Fitting a small helical binder to an arginine-rich face of an SRPBCC domain

The surface this binder covers mixes grease with positive charge. The target is an SRPBCC domain-containing protein from an unclassified Microbacterium, and the binder is a minibinder of 91 residues. SRPBCC domains are known for a fold that encloses a deep, largely nonpolar pocket.

Target sequence: MFSILRRSSCDKHNGELSSHLSQDSLRYWSGSRVNERNDRMSELLNWPPEFHPDRAPVFAHNEIVTARPAPDLWPALIRAAEWPEWYAHASDVRGIGPGEDLFLGATFSWKTLGVRVTTTVTELVPHRALAWRGTARGSRGYHRWVLHPTADGGCRIVTEEVQVGPIPTMLAARLRKNLAVYHQEWLEGLVAHGEA

On the target, one helix supplies Pro166, Ile167, Met170, Leu171, Arg174, Leu175, Lys177 and Asn178. Beside it, strands and loops add Val115 and a positive cluster: Arg94, Lys111, Arg116 and Arg137. A partner here has to cover nonpolar side chains and also answer several arginines.

Starting binder: NKDEIMEKALEELMELIREAAKTGKAEEILEKMLKVMKELKKQVSEDDEIELSDEFLKKLKALNKEVEESENEELKELFDIMLNNVLYAPK

Predicted structure:
């Protein structure tokens, strides 16, 4: 039932192998496929029902490919109090301290793009996946990060967000545009962090 | 009533944005908007639960459409400043 979404232009990986189109697609389709189509379906199946991208007024998908392996990037991603050091649109993190790693069920608040968001971590698989739900006035969201190892030892990082509620419903086009720009900056900052 | 206080402040901000569209004086209008937001922060905290009426949300959507169709970057910036402060509870 997800065939239309599997034709998304997003590049994926999978844990095994060649980065774009591969025979692994067919192997996975027959029972253990791990290619881009299966990754897209798996990603969609992991969204909570109330935040499903097909039904939400706002959905943003961003990605970047880097030669850096996921374990090198993961610490920066899970240290929310330190995000303001390398992502210009994060600030004022409360409820989790510097040097403290996010953990499943962690609840903290922070400002992003000027908006105070209360955030709870809902998925955390070291070096692979981080997800959270967030609430702000007039808006609720779900945000997922997935790090897909690539055959050359790096990774493809996917960050996606769904927003629902009165404000996302009324201002969907503006919010989609804003998220697309700022989430790409977030990815670029993550990949660049620690390289100096 | 904090819902009414919030909606009144937001309506003032929306009128200021329309004034910027008419006069072209976005920087002067931003200064006025910041004063409205500062006064709002004295009356509504980030912990207050605020419910915005459907009528107000329709007004917000209408202004957003006008701003997007104008292709005026200054008006878009003013709208984003207002929007970000609506979603951020003033302290």
């Amino acid at each position: 039932m997800f065939s239309i979404l599997r034709r998304s232009s997003c590049d994926k990986h999978n844990g095994e192998l060649s980065s774009h189109l591969s025979q692994d697609s067919l192997r996975y389709w027959s029972g253990s496929r791990v290619n881009e189509r299966n990754d897209r379906m798996s990603e969609l199946l992991n969204w909570p029902p109330e935040f499903h991208p097909d039904r939400a007024p706002v959905f943003a998908h961003n990605e970047i490919v880097t030669a850096r392996p996921a374990p090198d990037l993961w610490p920066a991603l899970i240290r929310a109090a330190e995000w303001p050091e390398w992502y210009a649109h994060a600030s004022d993190v409360r409820g989790i301290g510097p040097g403290e790693d996010l953990f499943l069920g962690a609840t903290f608040s922070w400002k992003t793009l000027g908006v105070r968001v209360t955030t709870t971590v809902t998925e955390l698989v070291p070096h692979r996946a981080l997800a959270w739900r967030g609430t702000a006035r007039g808006s609720r969201g779900y945000h997922r990060w997935v790090l897909h190892p690539t055959a050359d030892g790096g990774c493809r990082i996917v960050t996606e967000e769904v927003q629902v509620g009165p404000i996302p419903t009324m201002l969907a086009a503006r919010l989609r545009k804003n998220l697309a720009v700022y989430h790409q900056e977030w990815l670029e900052g993550l990949v660049a962090h620690g390289e100096a | 009533n904090k819902d009414e206080i919030m909606e009144k402040a937001l309506e003032e901000l929306m009128e200021l944005i329309r004034e910027a569209a008419k006069t072209g004086k976005a920087e002067e209008i931003l200064e006025k908007m910041l004063k409205v937001m500062k006064e709002l922060k004295k009356q509504v905290s980030e912990d207050d639960e605020i419910e915005l009426s459907d009528e107000f949300l329709k007004k917000l959507k209408a202004l957003n459409k006008e701003v997007e169709e104008s292709e005026n970057e200054e008006l878009k910036e003013l709208f984003d400043i207002m929007l970000n402060n609506v979603l951020y509870a003033p302290k």

The structures come from computation, and so does every verdict on binding; nothing here was measured. The model finds no settled way for the starting binder to dock, so its contacts can't be described. Each design below alters the best one so far, called the parent.

The first design makes the change K76S, in the binder's helix 4. What Lys76 touches in the parent is unknown, for want of a reliable pose. The new design is far superior by the score and becomes the parent. Now there is a pose to read: Ser76 hydrogen-bonds to the target's Arg174 through its backbone and also through its side chain. A likely reason is charge, since a lysine here would sit close to an arginine and repel it, while serine is small, neutral and polar.

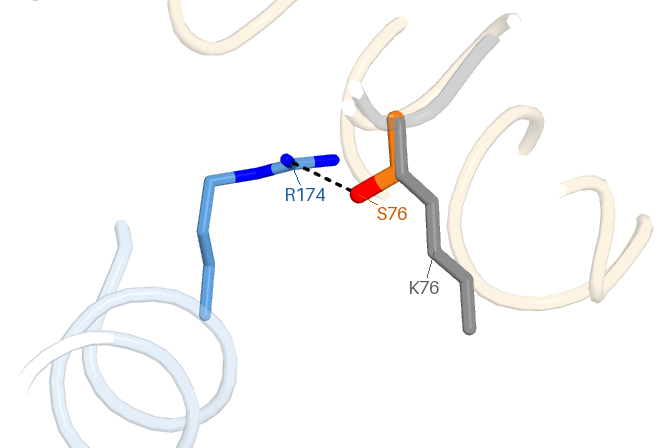
Close-up of K76S, with the old side chain in gray, the new one in orange and the target's Arg174 in blue. Dashes in these pictures mark polar contacts in a single prediction; only those that persist from model to model count as bonds in the text.

Next comes E74P, near the start of the same helix. In the parent, Glu74 makes only slight contact with the target's Phe2. This design is predicted to bind worse, and the parent stays. Pro74 has no lasting contact with the target. The lost touch was small, so the cause may lie within the binder: proline fits poorly inside most helices.

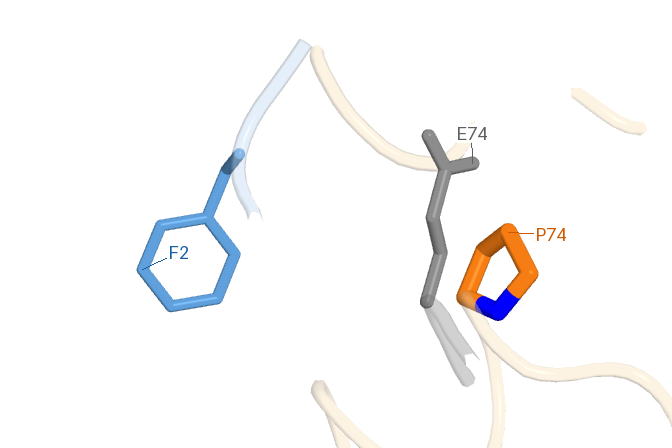
Close-up of E74P, with the target's Phe2.

Another design pairs E46D, in the loop before helix 3, with L87W, near the end of helix 4. Glu46 lightly meets the target's Arg94 and Arg137; Leu87 lightly meets Arg137 and Ile167. By the score the pair is about level with the parent, which is kept. Asp46 forms salt bridges with the target's Lys111 and Arg116, but lies near Asp92, a like charge. Trp87 gains nothing for its size. Elsewhere, the binder's Asp47 picks up a salt bridge with Arg94, while Glu73 loses one with Arg7 and Pro90 leaves Arg116. Gains and losses may simply cancel.

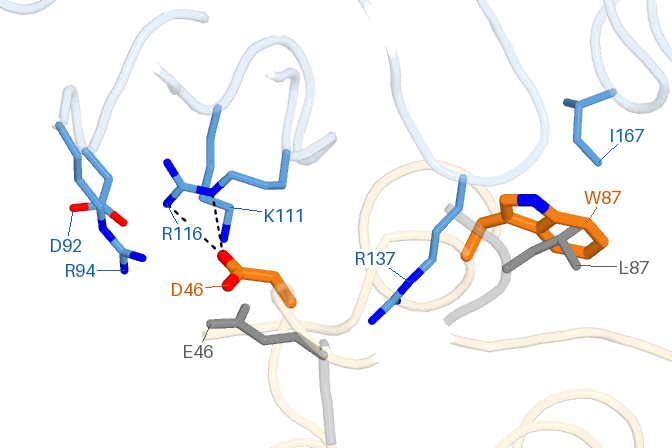
Close-up of E46D and L87W, with the target's Asp92, Arg94, Lys111, Arg116, Arg137 and Ile167.

D80A goes to the middle of helix 4, where Asp80 holds a salt bridge with the target's Arg174 and a hydrogen bond to Asn178. The change is predicted to impair binding severely, so the parent remains. The model no longer settles on a pose, and no new contacts can be listed. Alanine has neither the charge nor the polarity to replace what aspartate was doing, which probably explains much of the loss.

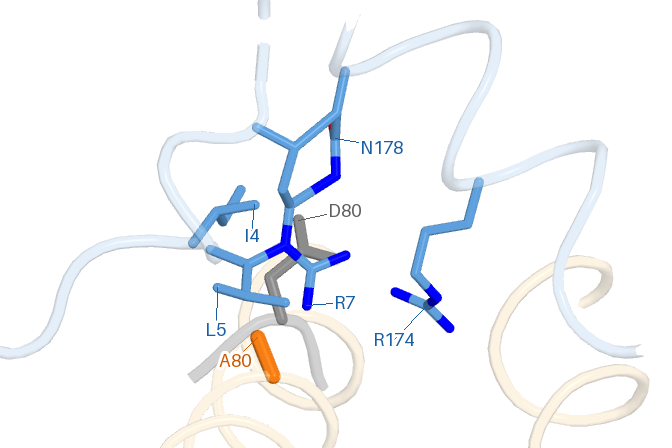
Close-up of D80A, with the target's Ile4, Leu5, Arg7, Arg174 and Asn178.

One position earlier, F79D replaces a ring that lies against the target's Leu171 and the side chain of Arg174. This design is far inferior by the score and is dropped. Again the docked pose is lost. An aspartate could still attract the arginine, but it is small and charged, a poor substitute for a large nonpolar ring against leucine.

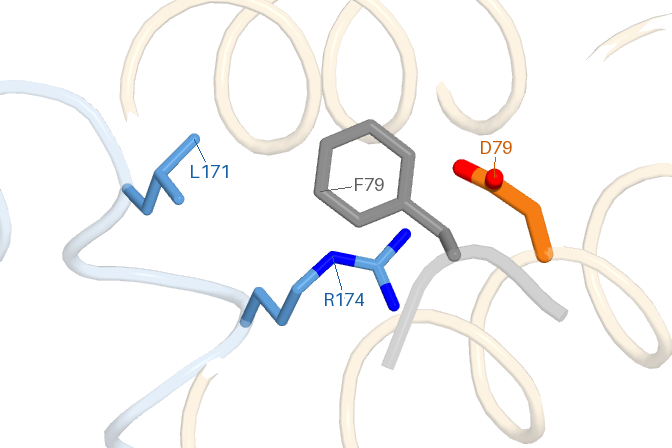
Close-up of F79D, with the target's Leu171 and Arg174.

The following design returns to Asp80 with D80Q and adds P90K in the tail. Asp80 still has its salt bridge with Arg174 and its bond to Asn178, and Pro90 rests against the target's Arg116. Together the changes are predicted to make binding far worse, and the parent is unchanged. With no dependable pose, the two can't be separated. Still, glutamine is polar but uncharged, and the result agrees with D80A in suggesting that the negative charge matters.

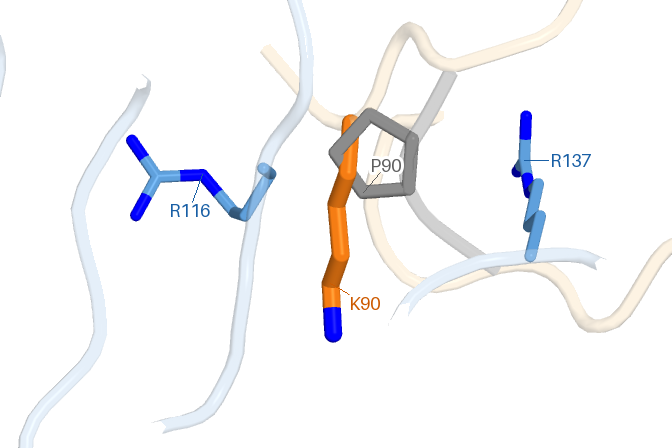
Close-up of P90K, with the target's Arg116 and Arg137.

Y88M is a change in the loop after helix 4. Tyr88 lies against the target's Val115, Ser139 and Ile167. The design is predicted to bind better than its parent and takes over that role. Met88 keeps Val115 and Ile167 but gives up Ser139, and the backbone of the neighboring Leu87 gains a hydrogen bond to Arg137. Methionine's flexible, nonpolar chain may suit the valine and isoleucine better than a ring with a polar hydroxyl.

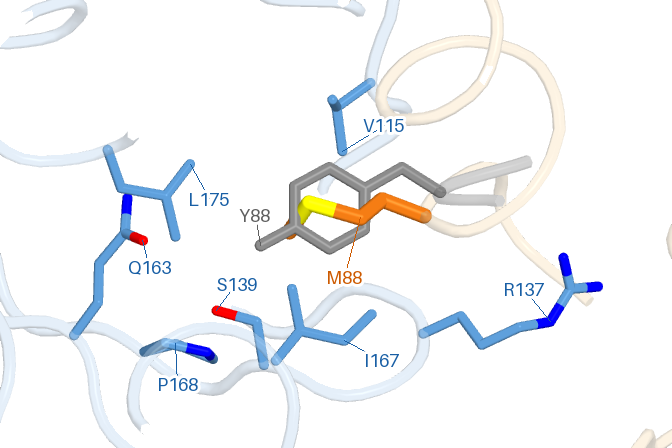
Close-up of Y88M, with the target's Val115, Arg137, Ser139, Gln163, Ile167, Pro168 and Leu175.

Two changes arrive together next: L52Y, in the loop before helix 3, and N64D, within helix 3. Leu52 has no lasting contact with the target, while Asn64 lies on Leu171 and hydrogen-bonds to Arg174. The pair is superior by the score and becomes the parent. Tyr52 now covers Arg137 and Ile167, and Asp64 keeps Leu171 while turning the hydrogen bond to Arg174 into a salt bridge. Asp48 gains a backbone hydrogen bond to Arg137, Leu60 reaches Leu171 and Glu74 meets Phe2, though Leu87 loses its backbone bond to Arg137. Added contact area and added negative charge could both help; the credit can't be divided.

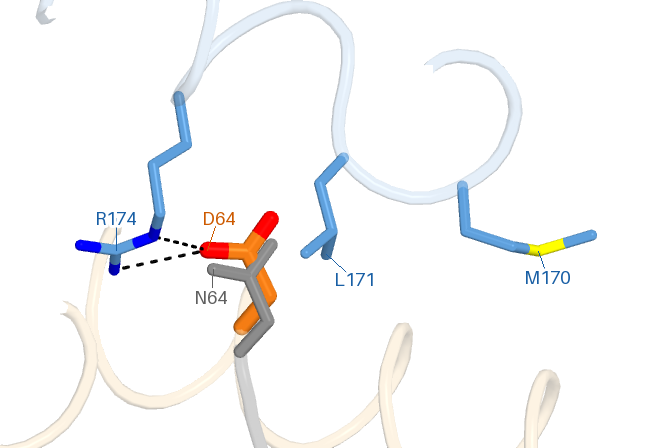
Close-up of N64D, with the target's Met170, Leu171 and Arg174.

I50V and P90S both trim residues that lie against the target's Arg137, one in the loop before helix 3 and one in the tail. Binding is predicted to be about the same, so the parent holds its place. Val50 and Ser90 both stay on Arg137, which fits the flat result; the only listed loss is Glu74's contact with Phe2.

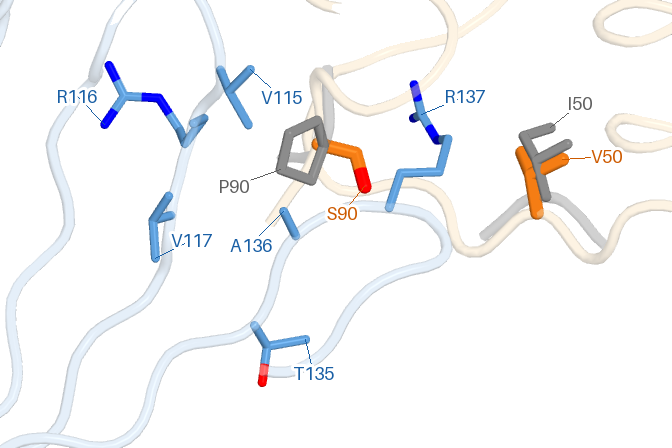
Close-up of P90S and I50V, with the target's Val115, Arg116, Val117, Thr135, Ala136 and Arg137.

E46I revisits the loop residue that, in this parent, lightly touches Arg94, Lys111, Arg116 and Arg137. The change is predicted to impair binding, and the parent stays. Ile46 grazes only Arg137, and contacts from Glu74 to Phe2 and Pro90 to Arg137 disappear too. Among four positively charged neighbors, trading a negative side chain for a nonpolar one plausibly costs attraction.

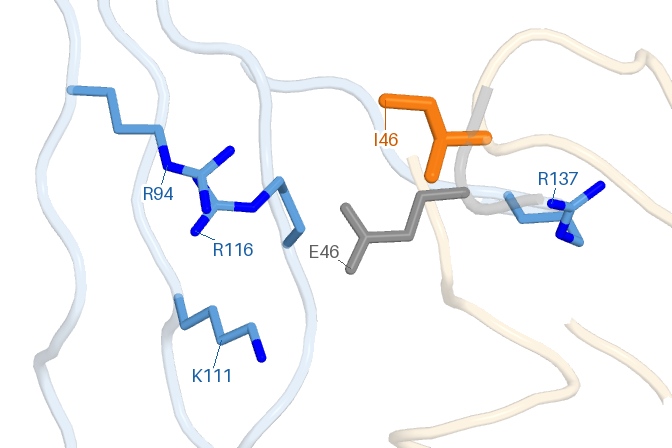
Close-up of E46I, with the target's Arg94, Lys111, Arg116 and Arg137.

A design at the tail combines A89G with P90S. Ala89 has only a faint contact with Arg137, and Pro90 rests against that same arginine. This one is superior by the score and becomes the parent. Gly89 makes a backbone hydrogen bond to Arg137, and Ser90 lightly meets Gly114, Arg116 and Arg137. Leu57 now reaches Pro166, while Glu74 loses Phe2 and Ile81 loses Leu5. Glycine's small size may ease the backbone's approach. P90S was also in the level I50V design, which hints that A89G matters more, but neither change was tried alone.

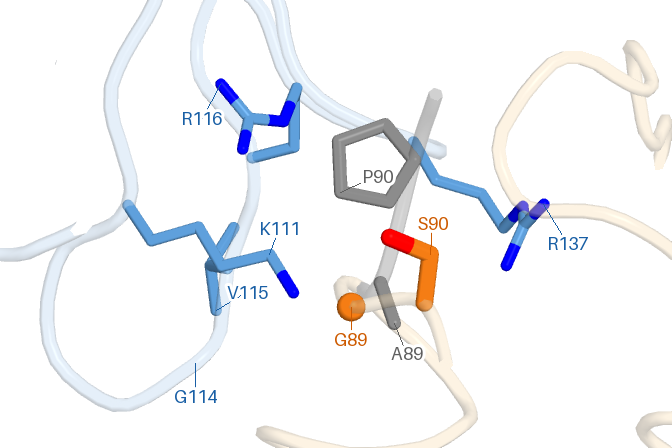
Close-up of P90S and A89G, with the target's Lys111, Gly114, Val115, Arg116 and Arg137.

E73P tests a residue at the start of helix 4, where Glu73 has no lasting contact with the target. The score barely separates this design from the parent, which is kept. Pro73 touches nothing steadily either, though Glu77 gains contact with the target's Ser3, including a side-chain hydrogen bond to its backbone. Proline is often tolerated in a helix's first turn, which may be why it does little harm here.

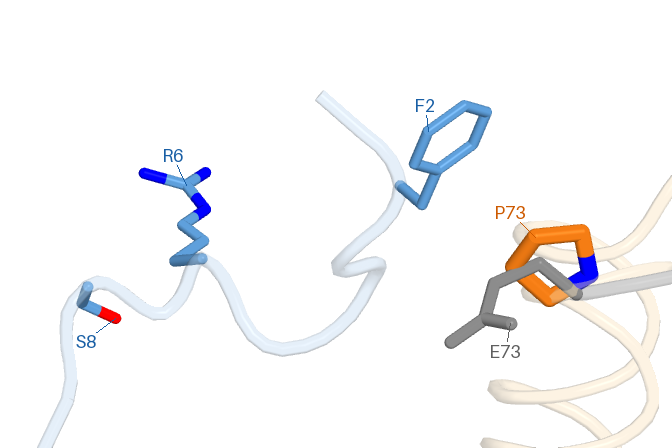
Close-up of E73P, with the target's Phe2, Arg6 and Ser8.

Next, E46D is joined by E68R, in helix 3. Glu46 now has salt bridges with Arg94 and Arg116, and Glu68 has them with Arg174 and Lys177. Predicted binding is about equal to the parent's, so nothing is carried forward. Asp46 offers a backbone hydrogen bond to Arg137 instead, and Arg68 lies along Ala173 and Arg174. Losing so many salt bridges would be expected to hurt, and the contacts don't explain why it doesn't.

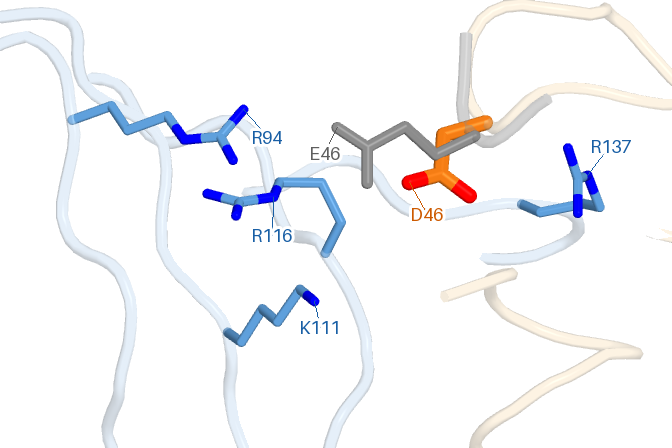
Close-up of E46D, with the target's Arg94, Lys111, Arg116 and Arg137.

E73P returns in another design alongside V86G, near the end of helix 4. Glu73 is still free of the target, while Val86 hydrogen-bonds to Arg137 through its backbone. The two designs, new and parent, are rated about alike, and the parent remains. Pro73 stays clear of the target, and Gly86 keeps only a light touch on Arg137. That backbone bond may add little, since other binder residues also hold Arg137.

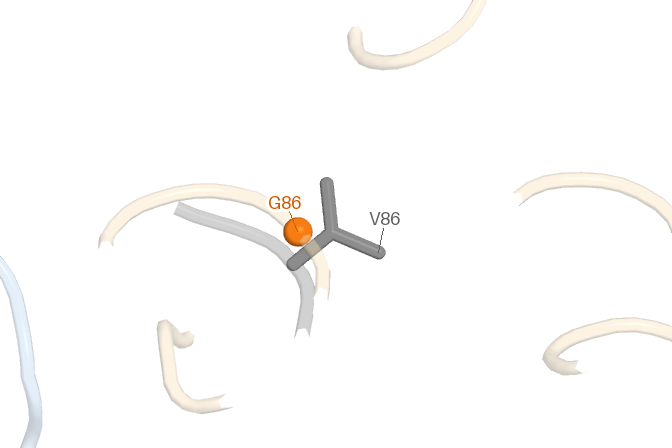
Close-up of V86G, where no target residue is close enough to be drawn.

The last design makes the change L83V in helix 4, where Leu83 lies against the target's Leu171. It is predicted to bind about as well as the parent, without displacing it. Val83 still covers Leu171, although Leu57 loses Pro166. Both side chains are nonpolar, so the smaller one may serve nearly as well.

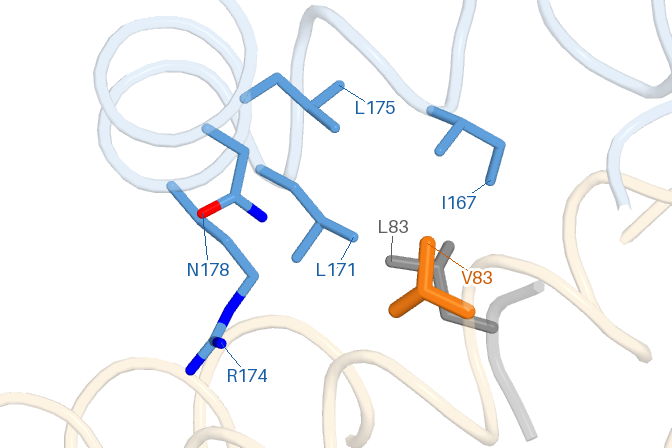
Close-up of L83V, with the target's Ile167, Leu171, Arg174, Leu175 and Asn178.

The best design overall is therefore the one that brought in A89G and P90S, on top of K76S, Y88M, L52Y and N64D. It is far superior to the starting binder by the score, and its modelled interface is confident.

Final binder: NKDEIMEKALEELMELIREAAKTGKAEEILEKMLKVMKELKKQVSEDDEIEYSDEFLKKLKALDKEVEESENEELSELFDIMLNNVLMGSK

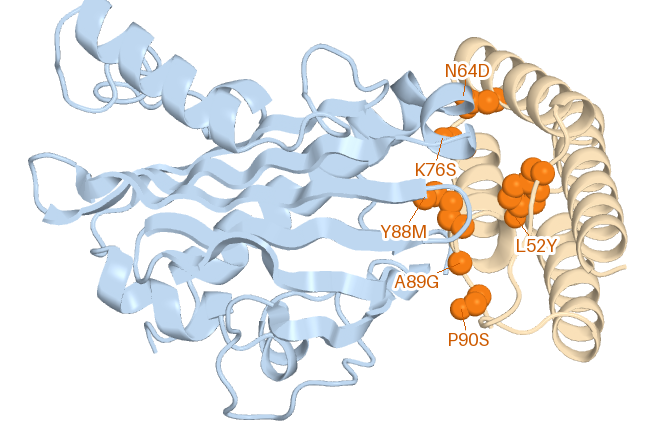
The whole final complex, with the target in pale blue, the binder in pale orange and the side chains that differ from the start as orange spheres.

What does this target want from a binder? The predictions favor a helix 4 that sets a large nonpolar ring at position 79 against Leu171 and Arg174, and an aspartate at 80 for Arg174 and Asn178. Losing either goes with the heaviest predicted losses. Position 76 favors a small polar residue over lysine, and position 83 accepts leucine or valine. In helix 3, an aspartate at 64 suits Arg174, though its benefit came together with Tyr52, which covers Arg137 and Ile167. Around the positive cluster, position 46 favors an acid over isoleucine. Position 88 favors methionine over tyrosine beside Val115 and Ile167, and glycine at 89 looks helpful, with the doubt that it arrived with Ser90. The things to avoid are a charge in place of Phe79, a neutral side chain in place of Asp80, and proline at 74. Not every contact counts equally, though: the salt bridges of Glu68 look important, yet a design without them scored about the same.